User: The target is a GGDEF domain-containing protein from Campylobacterota.

Target sequence: MAGIHFQFADFKQLLRLNIGIADRLDENRAESFTILYCDFSKVQKVNISDTLSNTLRTSDTIANYKKDYFFVLPYTDKYGAEIVKKQLDEKYGVFLNSFLISYPVDGENADELVAVLQNSVKHFCKKNIDYLDILE

Starting minibinder sequence: SYPEEVLEELEEYIKEAKEKMDPELAGELNKIILSMIRRNSSAEIVKKVINVHIRLYEIQRALRQ

This is the structural model for those sequences.
Amino acid sequence: MAGIHFQFADFKQLLRLNIGIADRLDENRAESFTILYCDFSKVQKVNISDTLSNTLRTSDTIANYKKDYFFVLPYTDKYGAEIVKKQLDEKYGVFLNSFLISYPVDGENADELVAVLQNSVKHFCKKNIDYLDILE
Amino acid sequence: SYPEEVLEELEEYIKEAKEKMDPELAGELNKIILSMIRRNSSAEIVKKVINVHIRLYEIQRALRQ
């Protein structure tokens, strides 16, 4: 099965791990990994395991809070993440409201990435995801 | 909670991570692993998480060189 589905509580620590890898091995890239936010509110049943086996690599990870989904795509720039987003749209037959955040161009640590994600999703997706504040 | 034999096996996976990744990075991975264990994630998924991140680190290191 491609993609590992983490509990939401681990999302920020997952970002710290990916930052640590990027800092050691991918220092020259503005977009070393990308977070893809997708709003699945229009999708009745989100069967991530079965639906995404062809779309996500084994190193890709997934976290969600209700129908707000966060895909962390290591060694993937925004162009590559957009391909993943288009494949999700095709598989679910809808246009998913979404946004892309990349490390380090959009934030230099996990707290900054979460803050930028909250602001961007609010501004561009019209969704309040302030619940990310509970993450340590 | 895991059987003792499973915990011993997971410890071997963590030791491998510390050997192949630097200690600080393995520490960040270990924080996730401990959280997964406390929340009763399956041992198979925990092993997969460890191996995937070791493999990701090794592949990226090889590409950098």

Model: All structures and effects here are computed rather than measured, so real binding may differ.

User: Does the binder's Q60F variant weaken or strengthen association with the target?

Model: It is predicted to do neither. On helix 3, glutamine and phenylalanine both rest against target L25 and Y75, so the ring finds no new partner. The starting sequence remains the working design.

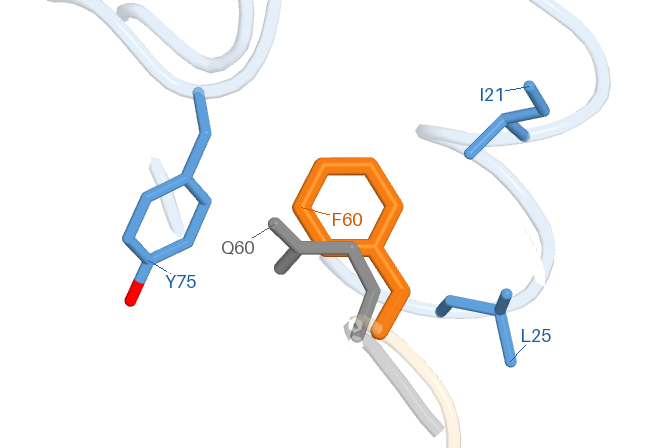
Q60F near target I21, L25 and Y75, with the old side chain gray, the new one orange and target residues blue. These views use one predicted model apiece and draw its polar contacts as dashes; the text follows the consensus of the predictions, so the two can differ.

User: Do M36R and V49A together make the association less stable?

Model: Yes, far less stable in the prediction, with no reliable pose. Binder M36 on helix 2 grazes target F6 and D10, while V49 on helix 3 meets target I4 and F6. Added charge or lost bulk could disturb this hydrophobic patch, but neither substitution can be singled out.

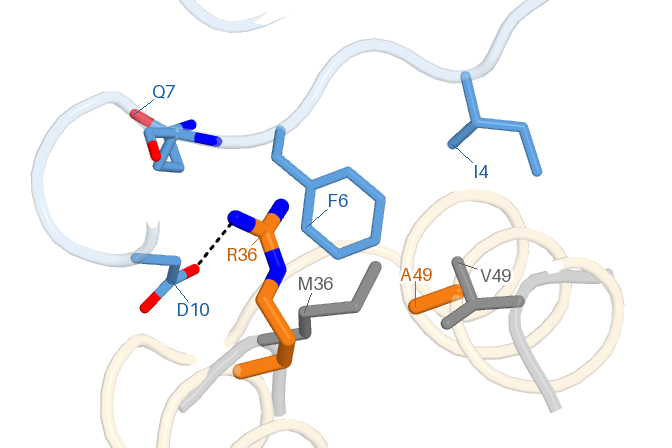
M36R and V49A with target I4, F6, Q7 and D10.

User: Would E28D likely compromise the binder's hold?

Model: Unlikely; the predicted hold stays about the same. Though shorter, aspartate at this helix 2 position keeps both hydrogen bonds to target Q13 and the contact with target L17.

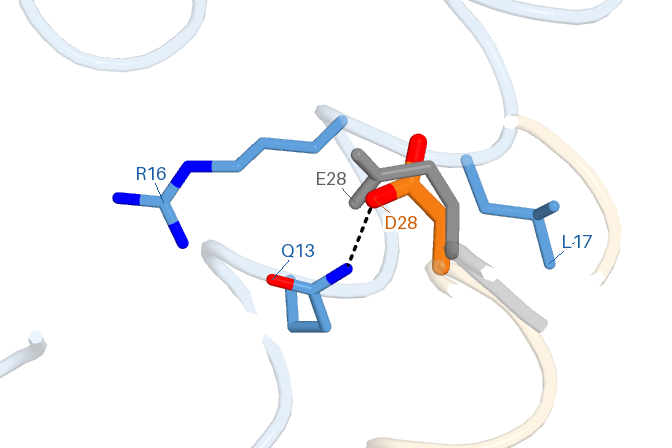
E28D with target Q13, R16 and L17.

User: Does E28S weaken or strengthen the association?

Model: Neither, as modelled. Serine still hydrogen-bonds to target Q13 but no longer reaches target L17, which suggests that neither that contact nor the negative charge is essential.

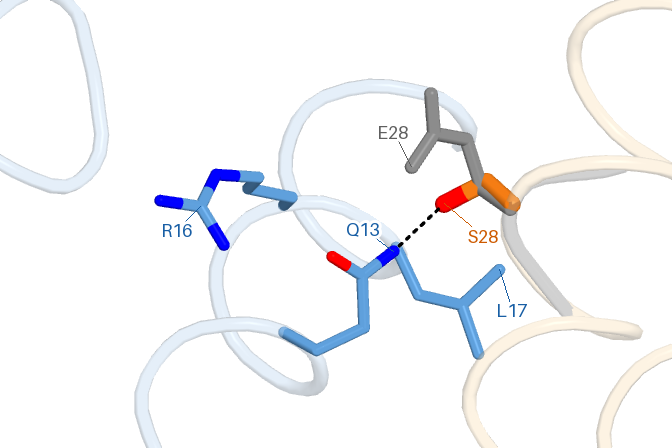
E28S beside target Q13, R16 and L17.

User: Does L25W make the complex less stable?

Model: Yes, predicted stability falls sharply, and the binder cannot be placed with confidence. Binder L25 on helix 2 nestles among target L17, G20, I21 and R24, where tryptophan is probably too large.

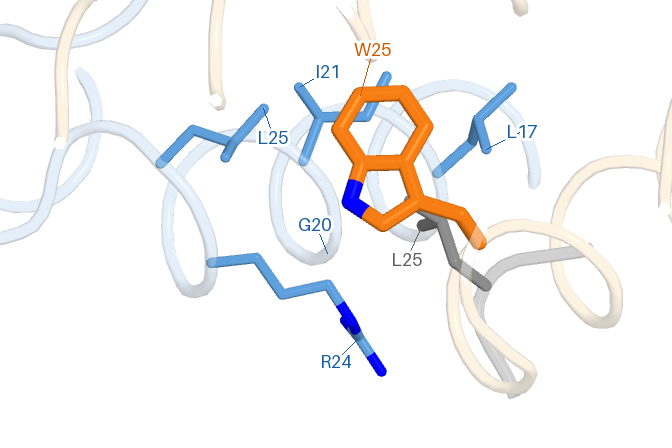
L25W laid onto the working design's pose, with target L17, G20, I21, R24 and L25.

User: Would S35Y compromise the hold?

Model: Yes, severely in the prediction, leaving no dependable pose. Binder S35 on helix 2 hydrogen-bonds to target D10. Tyrosine also has a hydroxyl, but carries it on a long ring that probably cannot fit the same gap.

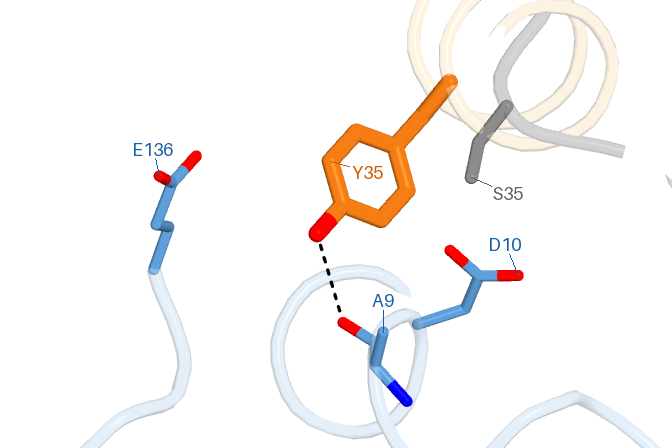
S35Y with target A9, D10 and E136.

User: Does the variant with L56F and Y57A weaken or strengthen the association?

Model: It is predicted to weaken it greatly, and the pose becomes uncertain. On helix 3, L56 touches target I21 and P74, and Y57 touches target L25. Crowding from phenylalanine, loss of the tyrosine ring, or both could be responsible.

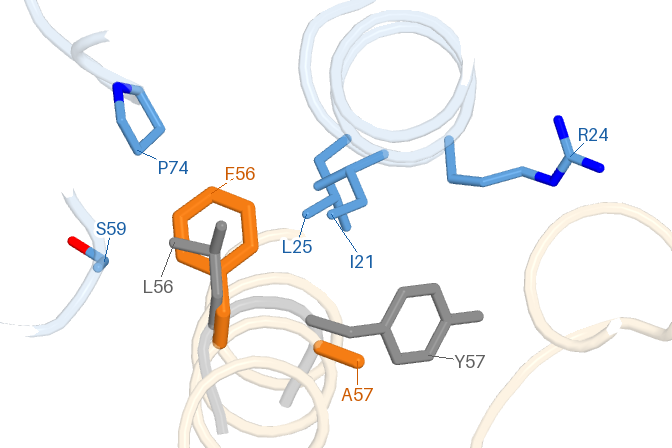
L56F and Y57A with target I21, R24, L25, S59 and P74.

User: Does L29W make the association less stable?

Model: Yes, the computed association is much less stable, with no convincing pose. Binder L29 on helix 2 lies against target L17, and a bulky indole there plausibly holds the surfaces apart.

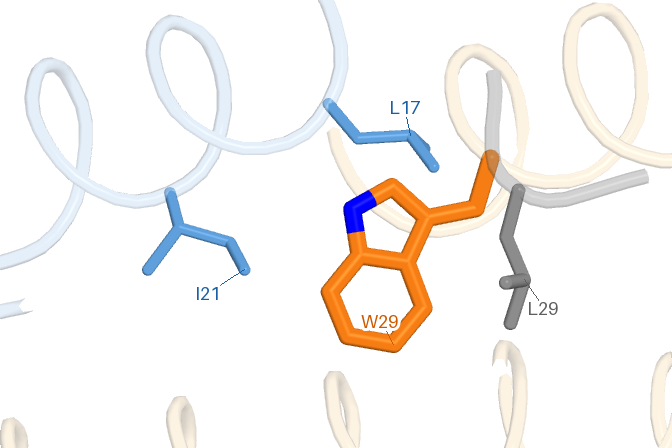
L29W beside target L17 and I21.

User: Would E28R with M36H compromise the hold?

Model: Yes, a large loss is expected, and no clear pose emerges. Binder E28 engages target Q13 and L17, while M36 brushes target F6 and D10. Arginine may be unwelcome near target R16, or histidine may fit poorly by F6; the pair leaves this unresolved.

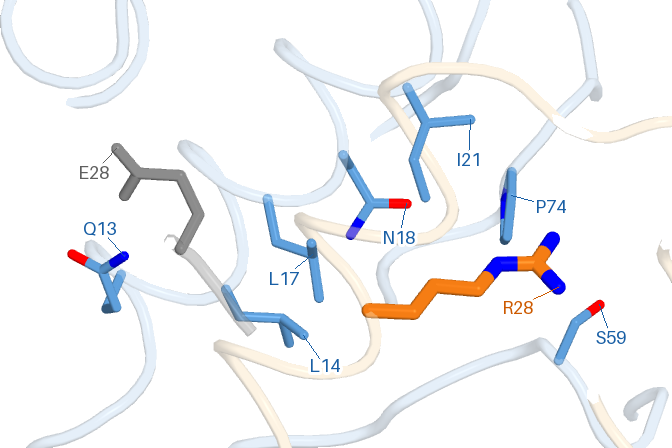
E28R laid onto the working design's pose, with target residues including Q13, L14 and L17.

User: Does E28Q weaken or strengthen the association?

Model: Neither, by the prediction. The neutral amide preserves glutamate's hydrogen bonds to target Q13 and its contact with target L17. The working design is still the starting sequence.

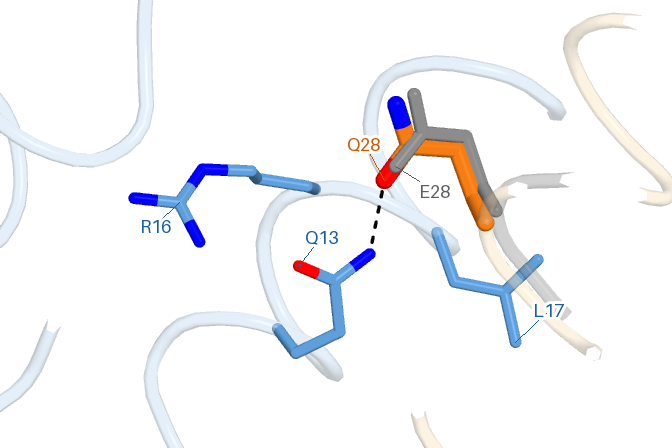
E28Q with target Q13, R16 and L17.

User: Does I32L make the association less stable?

Model: No, the modelled association becomes more stable, and I32L enters the working design. On helix 2, isoleucine contacts target F6, Q13, L14 and L17, whereas leucine contacts F6, D10 and Q13. Binder R39 also gains target A9 and binder Y57 gains target R24, though binder L25 loses target L17. Moving the side chain's branch farther from the backbone may let the helix seat better.

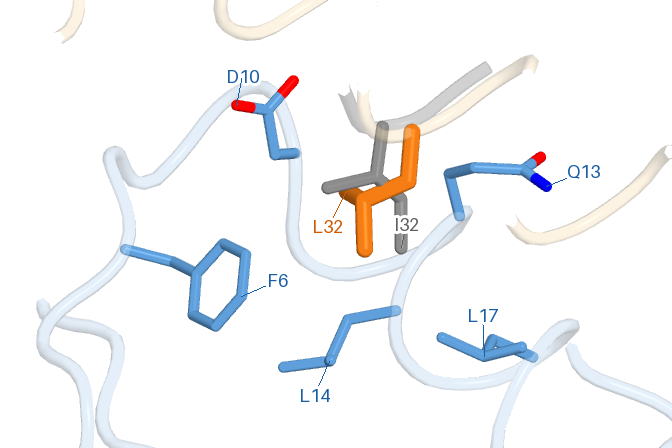
I32L among target F6, D10, Q13, L14 and L17.

User: Would adding E28Q and L56E compromise the hold?

Model: Unlikely; the predicted hold is about the same, and neither is kept. Q28 retains glutamate's contacts, while E56 trades target I21 and P74 for S59. Binder R64 gains a salt bridge to target D26, which may offset lost packing, although it also nears the like-charged target R29.

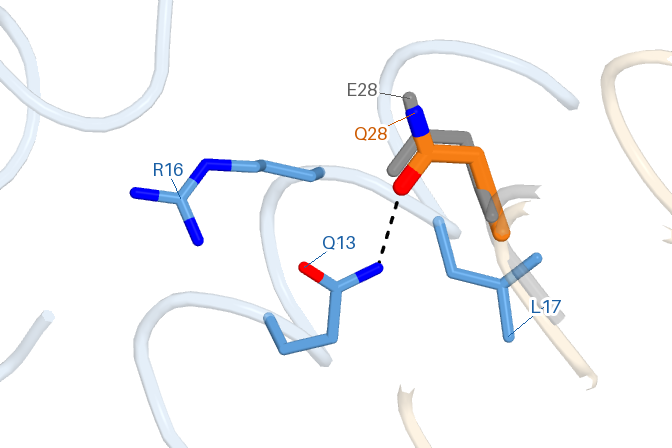
E28Q near target Q13, R16 and L17.

User: Does R61E weaken or strengthen the association?

Model: It weakens the predicted association. Binder R61 on helix 3 only skims target L25, whereas glutamate forms a salt bridge with target R24. That looks favorable, so the contacts do not explain the decline.

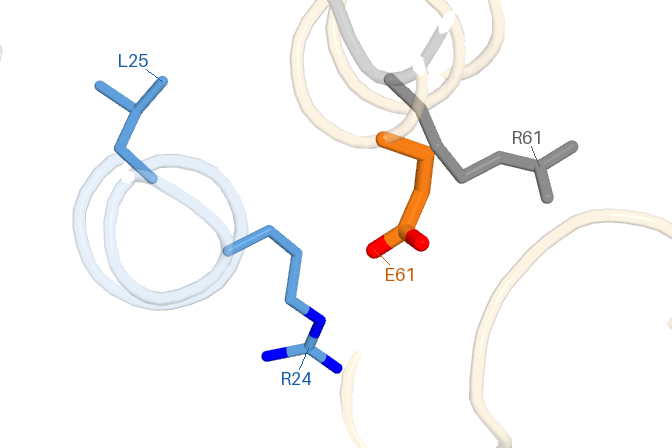
R61E with target R24 and L25.

User: Does L56V make the complex less stable?

Model: Yes, it is modelled as less stable. Valine touches target S59 in place of I21 and P74, and binder Y57 loses target R24. The variant containing L56E shares these changes without a penalty, so lost packing alone seems an incomplete explanation. Valine's poorer fit to a helix may contribute.

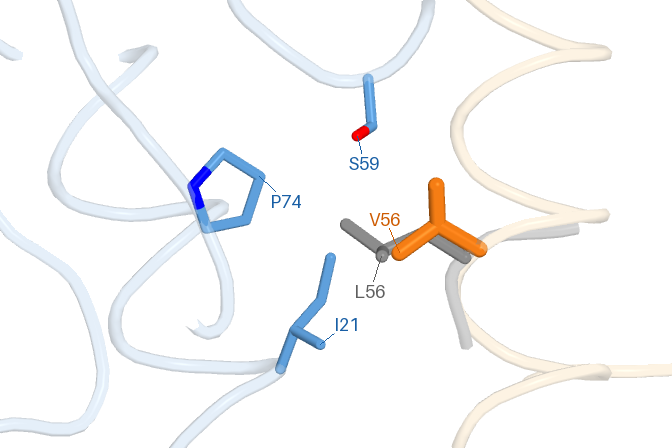
L56V with target I21, S59 and P74.

User: Would N30I with N40G compromise the hold?

Model: Unlikely; the hold is predicted to tighten, and both join the working design. Neither position 30 on helix 2 nor position 40 in a loop steadily touches the target, before or after, and binder L56 loses target I21. The contacts offer no explanation, though either substitution might help the binder's own fold.

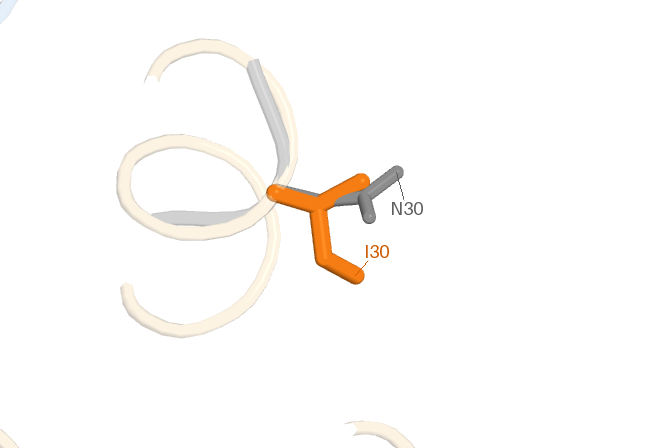
N30I, with no target residue close enough to draw.

User: Does K48E weaken or strengthen the association?

Model: It is expected to do neither, so K48 stays. Both side chains lean on target I4 from helix 3, suggesting that their carbon stems matter more than their charge. Binder L56 regains target I21 without evident benefit.

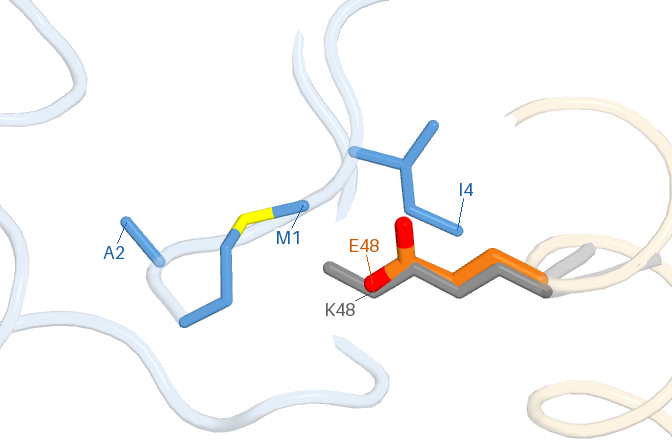
K48E with target M1, A2 and I4.

User: Does L25V make the association less stable?

Model: No, predicted stability rises, and the substitution is kept. Valine retains target G20 and I21 but gives up R24. Binder L56 and Y57 now reach target I21, and binder E28 reaches target R16, while several other contacts with R24 go, including binder E24's salt bridge. A smaller side chain may let the helices close around I21, consistent with tryptophan's poor showing here.

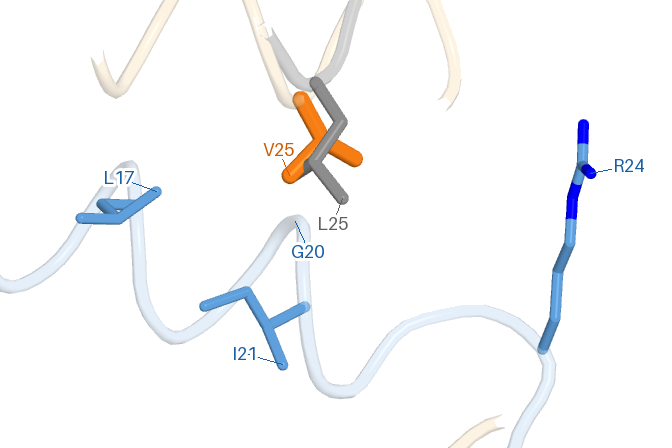
L25V with target L17, G20, I21 and R24.

User: Which design is best overall, and what does this target want from a binder?

Model: The best carries L25V, N30I, I32L and N40G. It is predicted to bind far better than the start, with a confidently modelled interface.

Final sequence: SYPEEVLEELEEYIKEAKEKMDPEVAGELIKLILSMIRRGSSAEIVKKVINVHIRLYEIQRALRQ

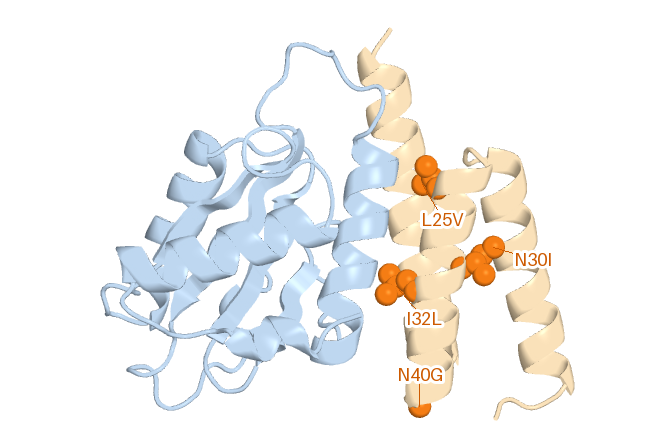
The final complex, with the target pale blue, the binder pale orange and side chains that differ from the start as orange spheres.

The predictions favor two helices covering the target's hydrophobic I4, F6, L14, L17 and I21 with modestly sized side chains. On binder helix 2, that means valine at 25 and leucine at 29 and 32. On helix 3, V49 and V52 cover target I4, while H53, L56 and Y57 gather around target I21.

Polar contacts border this core. Binder S35 and R39 pair with target D10, and binder D22 with target R24. Position 28 hydrogen-bonds to target Q13 whether it is glutamate, aspartate, serine or glutamine. Positions 48 and 60 tolerate the alternatives tried, and I30 and G40 are favored as a pair away from the interface.

The predictions disfavor large aromatics at binder 25, 29 and 35, valine at 56 and glutamate at 61, along with the combinations M36R with V49A, L56F with Y57A, and E28R with M36H. Overall, they favor a close fit over extra bulk or an added salt bridge.